The target was a sialate O-acetylesterase domain-containing protein: MAGFLWWQGDKDRYNAAHSAMYGKNLVQLFKALRKEFNAPKAKMVVATLGQTDKDEATGNEKMIIDGMFAFGKAYPGEAAVVYTHPLSMGSSSNAHYGGNAKTYMNVGLGMGAAMVELLKGAK

The starting nanobody, numbered sequentially along its chain: QVQLVESGGGVVQPGRSLRLSCAASGFTFSSSNMGWYRQAPGKQRELVASIYNFYDGTNYADSVKGRFTISRDNSKNTMYLQMNSLKPEDTAVYYCAKLAIIITEGYEDYWGQGTQVTVSS

A model of the two together, with the target as the first chain:
Amino acid sequence: MAGFLWWQGDKDRYNAAHSAMYGKNLVQLFKALRKEFNAPKAKMVVATLGQTDKDEATGNEKMIIDGMFAFGKAYPGEAAVVYTHPLSMGSSSNAHYGGNAKTYMNVGLGMGAAMVELLKGAK
Amino acid sequence: QVQLVESGGGVVQPGRSLRLSCAASGFTFSSSNMGWYRQAPGKQRELVASIYNFYDGTNYADSVKGRFTISRDNSKNTMYLQMNSLKPEDTAVYYCAKLAIIITEGYEDYWGQGTQVTVSS
């Protein structure tokens, strides 16, 4: 198992407690996935919610994106974050970006590129 | 030091074209993700177009699709925005930006000083 890809959190923005704990929950998730798959060297890529502007976010959305950034910073060379707002058009994640397939393609390619960078550093 | 300098703004009539340029220095341009933003008076800054280093992907705001084209010339370290069929609602200060997308060392974007585009009869 080379790595894990994670693009989730839209439902958490409706719950302040889930939003506040998001970064800590990512740490727990990463550790649990490595253990469950017997993959202590597996990398993790987390994509932000496309509707969240890191410079304008407030409230629950800010707590989630800050939690994601904090997670990536805590695991240099082991985890990376893809900031997807510049990759995203249409509506929010919950509305599937208004059916905008290009957003999904751009996010997938960005996450793939980030995973390649992490795996190259694993030499 | 990252530097971004926009040019090509001006005053034009509706239906005309302008080409904005963003001259970049202080970083590896060909491996960077870039974008054009605009801000009209009294409005929030909005993303207009973006171009990525992975597969040269692009994206556009719905309000400019089919009219605006983002591109870059890595040999000149320059990004462009071709703006055709300009409308009064395109009036704004246009900014080029170096975008942090894959976050490995930080998540700070870098911005140019902006160039004014005014579309009026």
């Amino acid at each position: 198992m080379a790595g894990f890809l994670w693009w989730q959190g839209d439902k958490d923005r409706y719950n302040a407690a889930h939003s506040a704990m998001y970064g800590k929950n990512l740490v727990q998730l990463f550790k649990a996935l490595r253990k469950e798959f017997n993959a202590p060297k597996a990398k993790m890529v987390v994509a932000t919610l496309g509707q969240t502007d890191k410079d304008e976010a407030t409230g629950n959305e800010k707590m989630i994106i800050d939690g994601m950034f904090a997670f990536g910073k805590a695991y240099p060379g082991e985890a990376a974050v893809v900031y997807t707002h510049p990759l995203s058009m249409g509506s929010s994640s919950n509305a599937h970006y208004g059916g905008n397939a290009k957003t999904y393609m751009n996010v997938g390619l960005g996450m793939g590129a980030a995973m390649v960078e992490l795996l190259k550093g694993a030499k | 030091q990252v530097q971004l300098v926009e040019s090509g703004g001006g005053v034009v009539q509706p239906g005309r074209s302008l080409r904005l340029s963003c001259a970049a220095s202080g970083f590896t341009f060909s491996s960077s993700n870039m974008g054009w933003y605009r801000q009209a008076p009294g409005k929030q800054r909005e993303l207009v177009a973006s171009i990525y280093n992975f597969y040269d992907g692009t994206n556009y705001a719905d309000s400019v699709k089919g009219r605006f084209t983002i591109s870059r010339d890595n040999s000149k370290n320059t990004m462009y925005l071709q703006m055709n069929s300009l409308k009064p609602e395109d009036t704004a200060v246009y900014y080029c930006a170096k975008l942090a997308i894959i976050i490995t060392e930080g998540y700070e974007d870098y911005w140019g000083q902006g160039t004014q585009v005014t579309v009026s009869s």

All structures and binding effects described here were computed, not measured at the bench.

## Mutant 1: position 101

The nanobody received valine in place of Ile101, a CDR3 residue that formed a backbone-to-backbone hydrogen bond with target Tyr83 and rested against target Pro86 and Leu87. The mutant was predicted to bind far worse than the starting design, which remained the incumbent. No reliable complex emerged. Valine is only one carbon shorter, so this hydrophobic patch probably needed isoleucine's full reach.

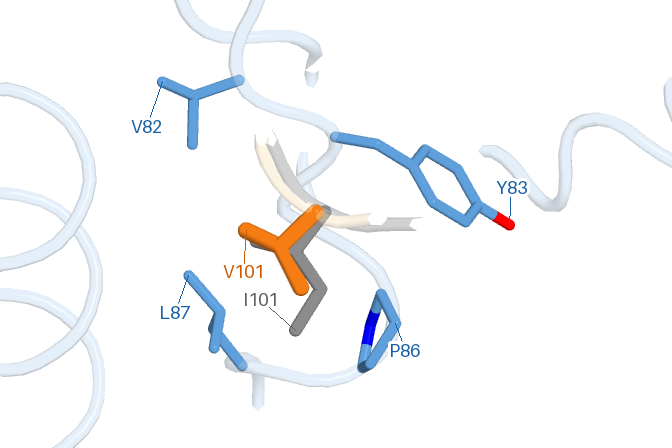
Valine (orange) in place of Ile101 (gray), with target Val82, Tyr83, Pro86 and Leu87 in blue. The close-ups each come from a single predicted structure, whose polar contacts are dashed; the text counts only contacts that most of the models share.

## Mutant 2: position 105

Arginine went in place of Glu105, a CDR3 residue without a consistent target partner. Predicted binding was essentially unchanged, and the swap was dropped. Arg105 formed a salt bridge with target Glu117, and binder Thr104 met target Ala80. Exposed salt bridges often barely repay the cost of shedding water, which may have applied here.

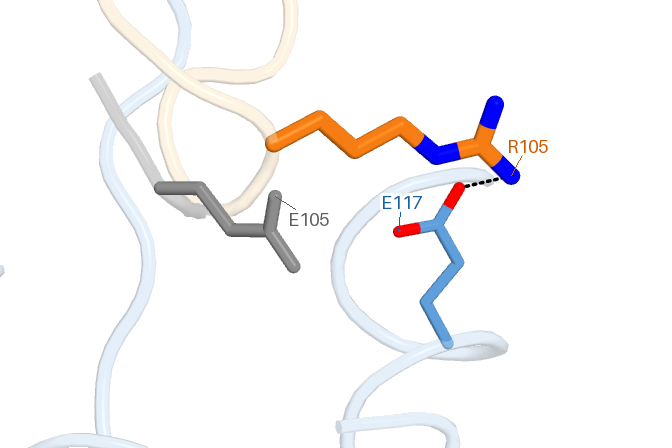
Arginine in place of Glu105, with target Glu117.

## Mutant 3: positions 101 and 107

Valine in place of Ile101, at the target's Pro86 and Leu87 patch, came with glutamine in place of Tyr107. That CDR3 tyrosine had leaned on target Lys54 and Phe69, its backbone hydrogen-bonding to the lysine. The pair was predicted to bind far worse and could not be placed reliably. Valine alone had done the same, so glutamine's effect stayed hidden.

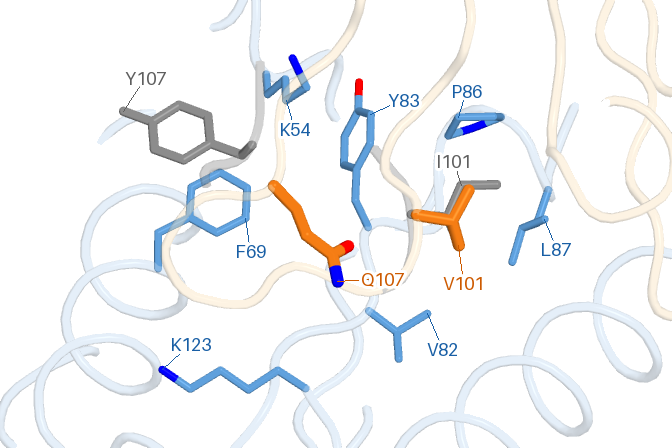
Valine in place of Ile101 and glutamine in place of Tyr107, with target Lys54, Phe69, Pro86 and Leu87.

## Mutant 4: positions 32 and 107

This mutant carried alanine in place of Ser32, a CDR1 residue lacking steady contacts, and glutamate in place of Tyr107, which had touched target Lys54 and Phe69. It was predicted to bind better and became the incumbent. Neither new residue engaged the target consistently, and binder Ile103 lost its packing against target Tyr83. The contacts did not explain the gain, and neither swap could be credited alone.

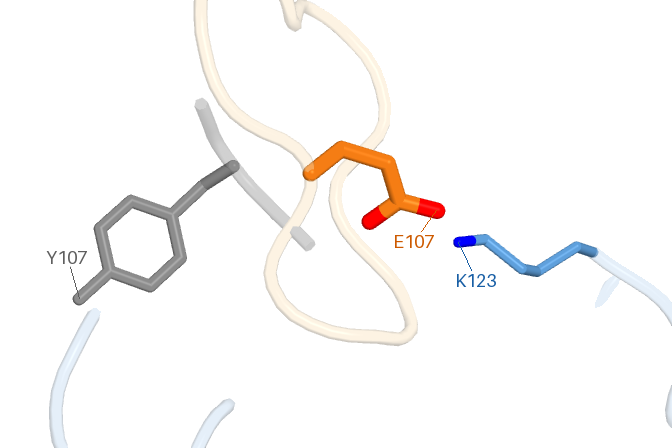
Glutamate in place of Tyr107, with target Lys123 and the old binder overlaid on the new pose.

## Mutant 5: positions 59 and 101

Tyrosine went in place of Asn59 in CDR2, and phenylalanine in place of Ile101. The asparagine had hydrogen-bonded to the backbone of target Leu87 and touched target Met89, beside the isoleucine's patch. This mutant was predicted to bind far worse, with no dependable binding geometry. The larger rings may have crowded that stretch of the target, though either could have been responsible.

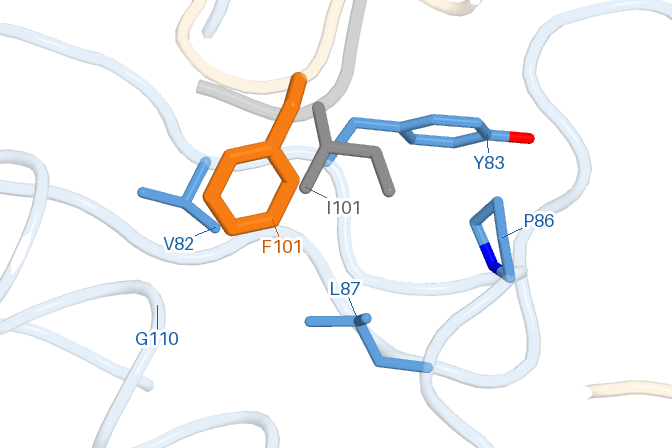
Phenylalanine in place of Ile101, with target Tyr83, Pro86, Leu87 and Gly110.

## Mutant 6: positions 58 and 105

The swaps were proline in place of Thr58, whose CDR2 backbone hydrogen-bonded to target Lys102, and arginine in place of Glu105, which by then lay against target Lys123. Predicted to bind better, this mutant took over as incumbent.

Pro58 kept the backbone bond, while Arg105 only grazed target Pro76 and Gly77. Binder Tyr55 gained contact with target Lys102, but binder Ser50 and Leu99 let go of target Pro86, and binder Tyr52 left target Asn106. Proline may have stiffened CDR2 in a useful shape. Still, arginine's earlier neutral result came in a different background, so the credit belonged to the pair.

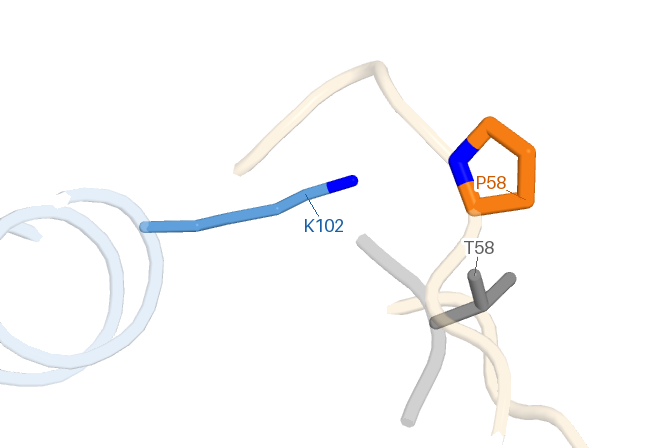
Proline in place of Thr58, with target Lys102.

## Mutant 7: positions 56 and 107

Glycine in place of Asp56 in CDR2 accompanied glutamine in place of Glu107. Neither acid had a regular target partner. The result was predicted to bind worse. The Gly56 backbone bonded to target Lys102, Gln107 brushed target Glu117, and contacts with target Pro86 returned, but framework Arg45 lost its salt bridge to target Asp55. That loss, or a floppier CDR2, may have outweighed the additions.

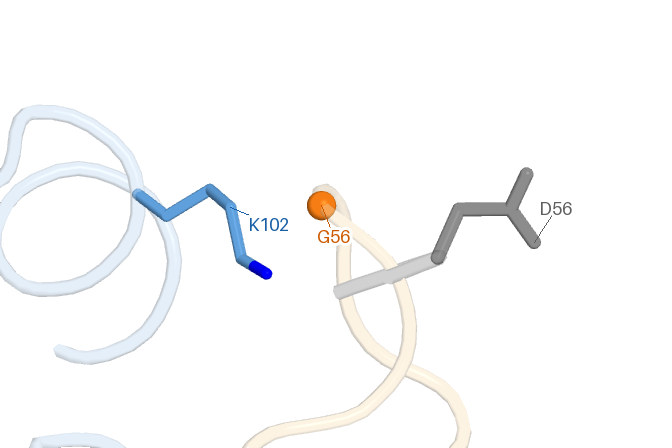
Glycine in place of Asp56, with target Lys102 and the old binder overlaid on the new pose.

## Mutant 8: positions 100 and 103

CDR3 received aspartate in place of Ala100, which had skimmed target Tyr83, and alanine in place of Ile103, which had nestled against target Phe69 and Val81 and paired with the latter's backbone. The mutant was predicted to bind far worse, and its position on the target was uncertain. Lost hydrophobic packing and a poorly accommodated charge were both plausible causes.

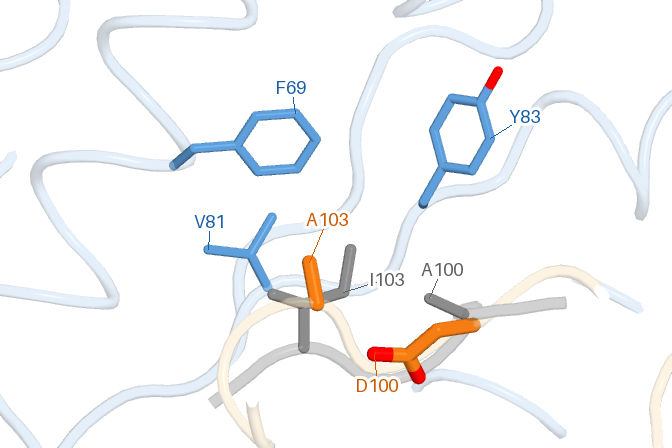
Alanine in place of Ile103 and aspartate in place of Ala100, with target Phe69, Val81 and Tyr83.

## Mutant 9: positions 103 and 105

Alanine in place of Ile103, at target Phe69 and Val81, now came with glutamate in place of Arg105, which had lightly touched target Pro76 and Gly77. This combination was predicted to bind far worse and gave no trustworthy complex. Earlier incumbents had tolerated Glu105, so suspicion fell mainly on the shortened side chain at 103.

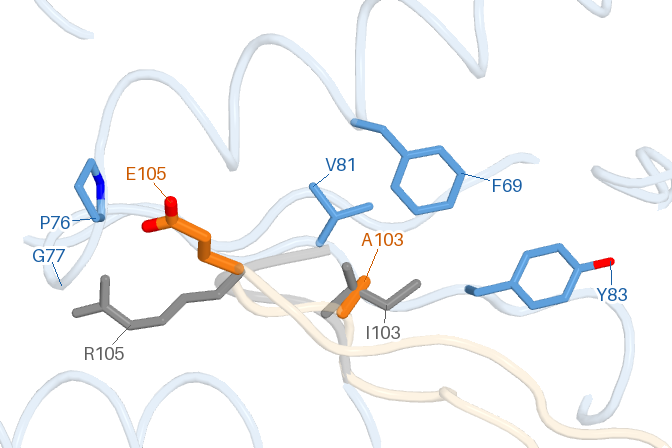
Alanine in place of Ile103 and glutamate in place of Arg105, with target Phe69, Pro76, Gly77 and Val81.

## Mutant 10: positions 101 and 102

Valine went in place of Ile101, at target Pro86 and Leu87, and tryptophan in place of Ile102, which had sat on the target's helical Ala113 and Ala114. The nanobody was predicted to bind far worse, with no settled orientation. Valine could have accounted for that alone, leaving tryptophan's role unclear.

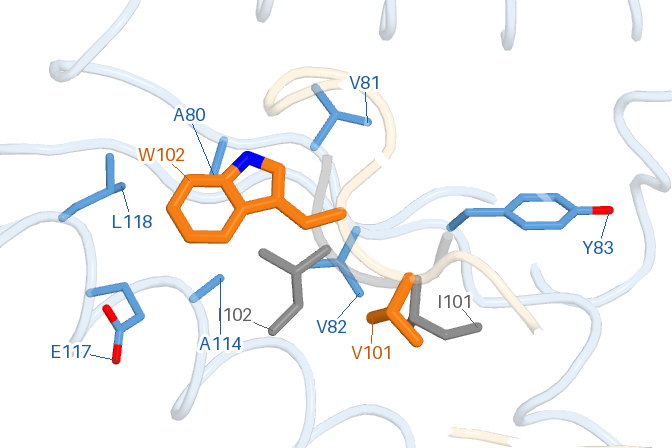
Tryptophan in place of Ile102 and valine in place of Ile101, with target Val81, Tyr83, Ala114 and Glu117.

## Mutant 11: positions 54 and 55

CDR2 took tyrosine in place of Phe54, which had covered target Leu87, Leu109 and Gly110, and glutamate in place of Tyr55, which had lain against target Lys102 and Leu109. Predicted binding was far worse, and no convincing complex formed. Both swaps brought polar groups to a largely nonpolar surface, probably making it costlier to bury.

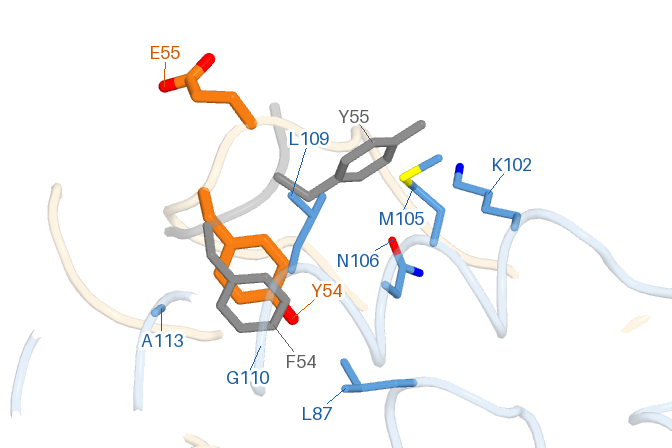
Tyrosine in place of Phe54 and glutamate in place of Tyr55, with target Leu87, Lys102, Leu109 and Gly110.

## Mutant 12: positions 54 and 59

Methionine in place of Phe54, on that same surface, was paired with serine in place of Asn59, by then hydrogen-bonded to target Asn106. This mutant was predicted to bind worse. Met54 reached only target Leu109, and Ser59 touched target Met89 instead of making the hydrogen bond. Binder Tyr52 shifted from target Pro86 toward Asn106 and Gly110, and binder Arg45 lost its salt bridge. A flexible chain probably covered the patch less well than a ring, although serine may have contributed.

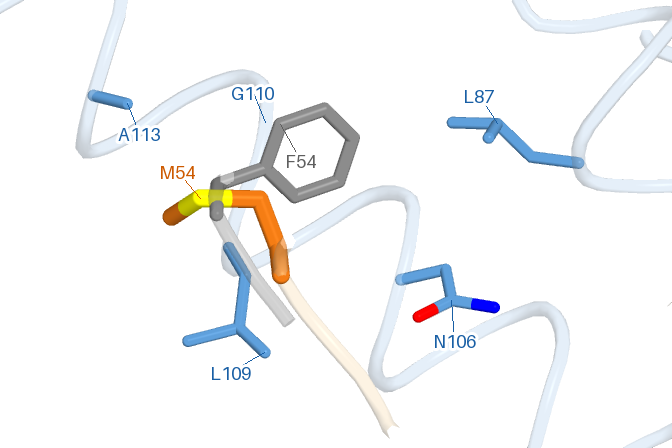
Methionine in place of Phe54, with target Leu87, Asn106, Leu109 and Gly110.

## Mutant 13: positions 102 and 103

The swaps were tryptophan in place of Ile102, at target Ala113 and Ala114, and leucine in place of Ile103, at target Phe69 and Val81. The mutant was predicted to bind far worse, leaving no dependable contacts to inspect. Tryptophan may have been too bulky, or leucine less suited than beta-branched isoleucine to pairing with the target's strand.

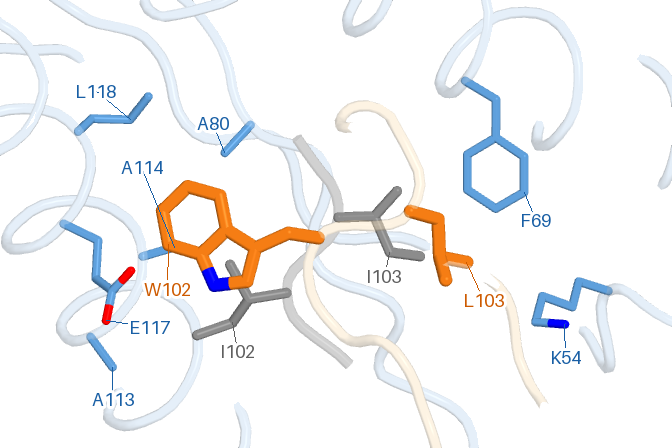
Tryptophan in place of Ile102 and leucine in place of Ile103, with target Phe69, Ala80, Ala113 and Ala114.

## Mutant 14: position 57

Serine went in place of Gly57, a CDR2 residue with no lasting target contact. The nanobody was predicted to bind worse. Ser57 just reached target Lys102, while binder Tyr52 again left target Pro86 and binder Arg45 lost target Asp55. Glycine allows backbone angles that other residues resist, so serine may have reshaped the loop.

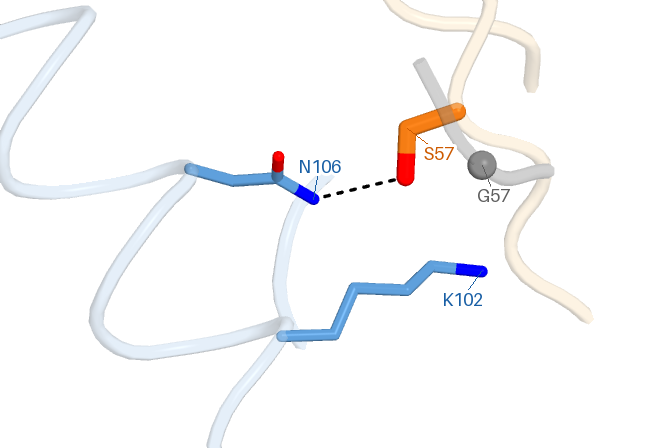
Serine in place of Gly57, with target Lys102 and Asn106 and the old binder overlaid on the new pose.

## Mutant 15: position 101

The incumbent received valine in place of Ile101, which still touched target Tyr83, Pro86 and Leu87. Once more it was predicted to bind far worse, without a reliable placement. The accumulated swaps apparently had not eased the need for isoleucine.

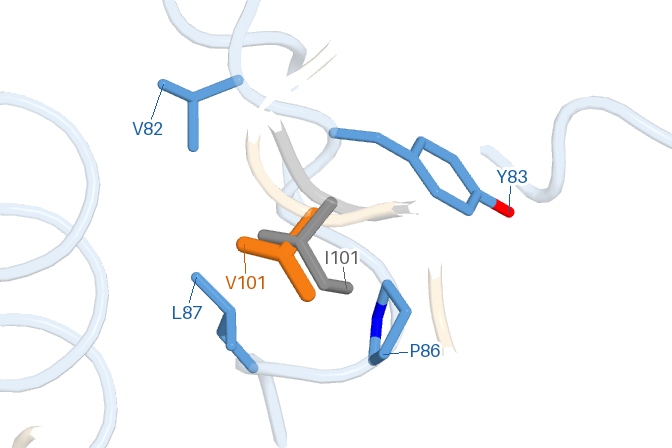
Valine in place of Ile101, with target Val82, Tyr83, Pro86 and Leu87.

## Mutant 16: position 104

Tyrosine went in place of Thr104, a CDR3 residue that had touched target Ala80. This mutant was predicted to bind better and became the incumbent. Tyr104 kept that contact and extended to target Ala114, Glu117, Leu118 and Lys123. Binder Arg105 settled against target Pro76, while binder Ile102 lost target Ala113. The ring probably filled space between the target's strand and helix that threonine could not span.

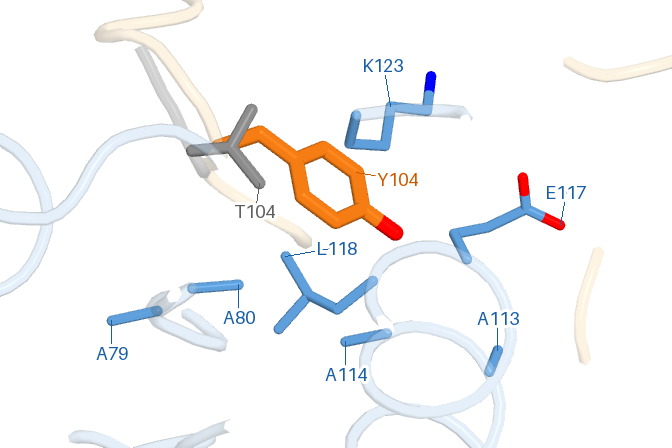
Tyrosine in place of Thr104, with target Ala80, Ala114, Glu117, Leu118 and Lys123.

## What the predictions favored

Mutant 16 was the best overall and was predicted to bind far better than the start. It carried Ala32, Pro58, Tyr104, Arg105 and Glu107: QVQLVESGGGVVQPGRSLRLSCAASGFTFSSANMGWYRQAPGKQRELVASIYNFYDGPNYADSVKGRFTISRDNSKNTMYLQMNSLKPEDTAVYYCAKLAIIIYRGEEDYWGQGTQVTVSS

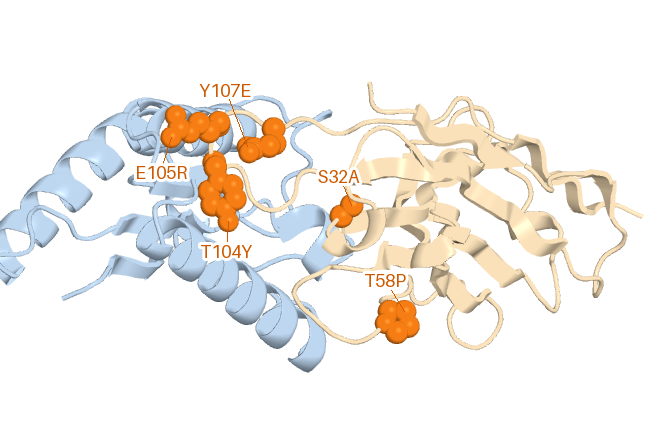
The final complex, with the target pale blue, the binder pale orange and side chains changed from the start as orange spheres.

The predictions favored a hydrophobic CDR3 whose backbone paired with target Val81 and Tyr83. The clearest preferences, each isolated by a single swap, were binder Ile101 against target Pro86 and Leu87, and binder Tyr104 between target Ala80 and the neighboring helix. Binder Ile102 and Ile103 also looked worth keeping, though they were changed only alongside other residues.

In CDR2, the favored arrangement had aromatic Tyr52, Phe54 and Tyr55 across the target's Pro86, Leu87 and Leu109 surface, glycine at 57, and Asn59 bonded to target Asn106. The salt bridge from framework Arg45 to target Asp55 persisted in every incumbent, and losing it accompanied worse predicted binding.

The models argued against shrinking or enlarging the CDR3 isoleucines, adding polarity at binder positions 54 and 55 together, or trusting a new salt bridge or hydrogen bond to improve a design by itself.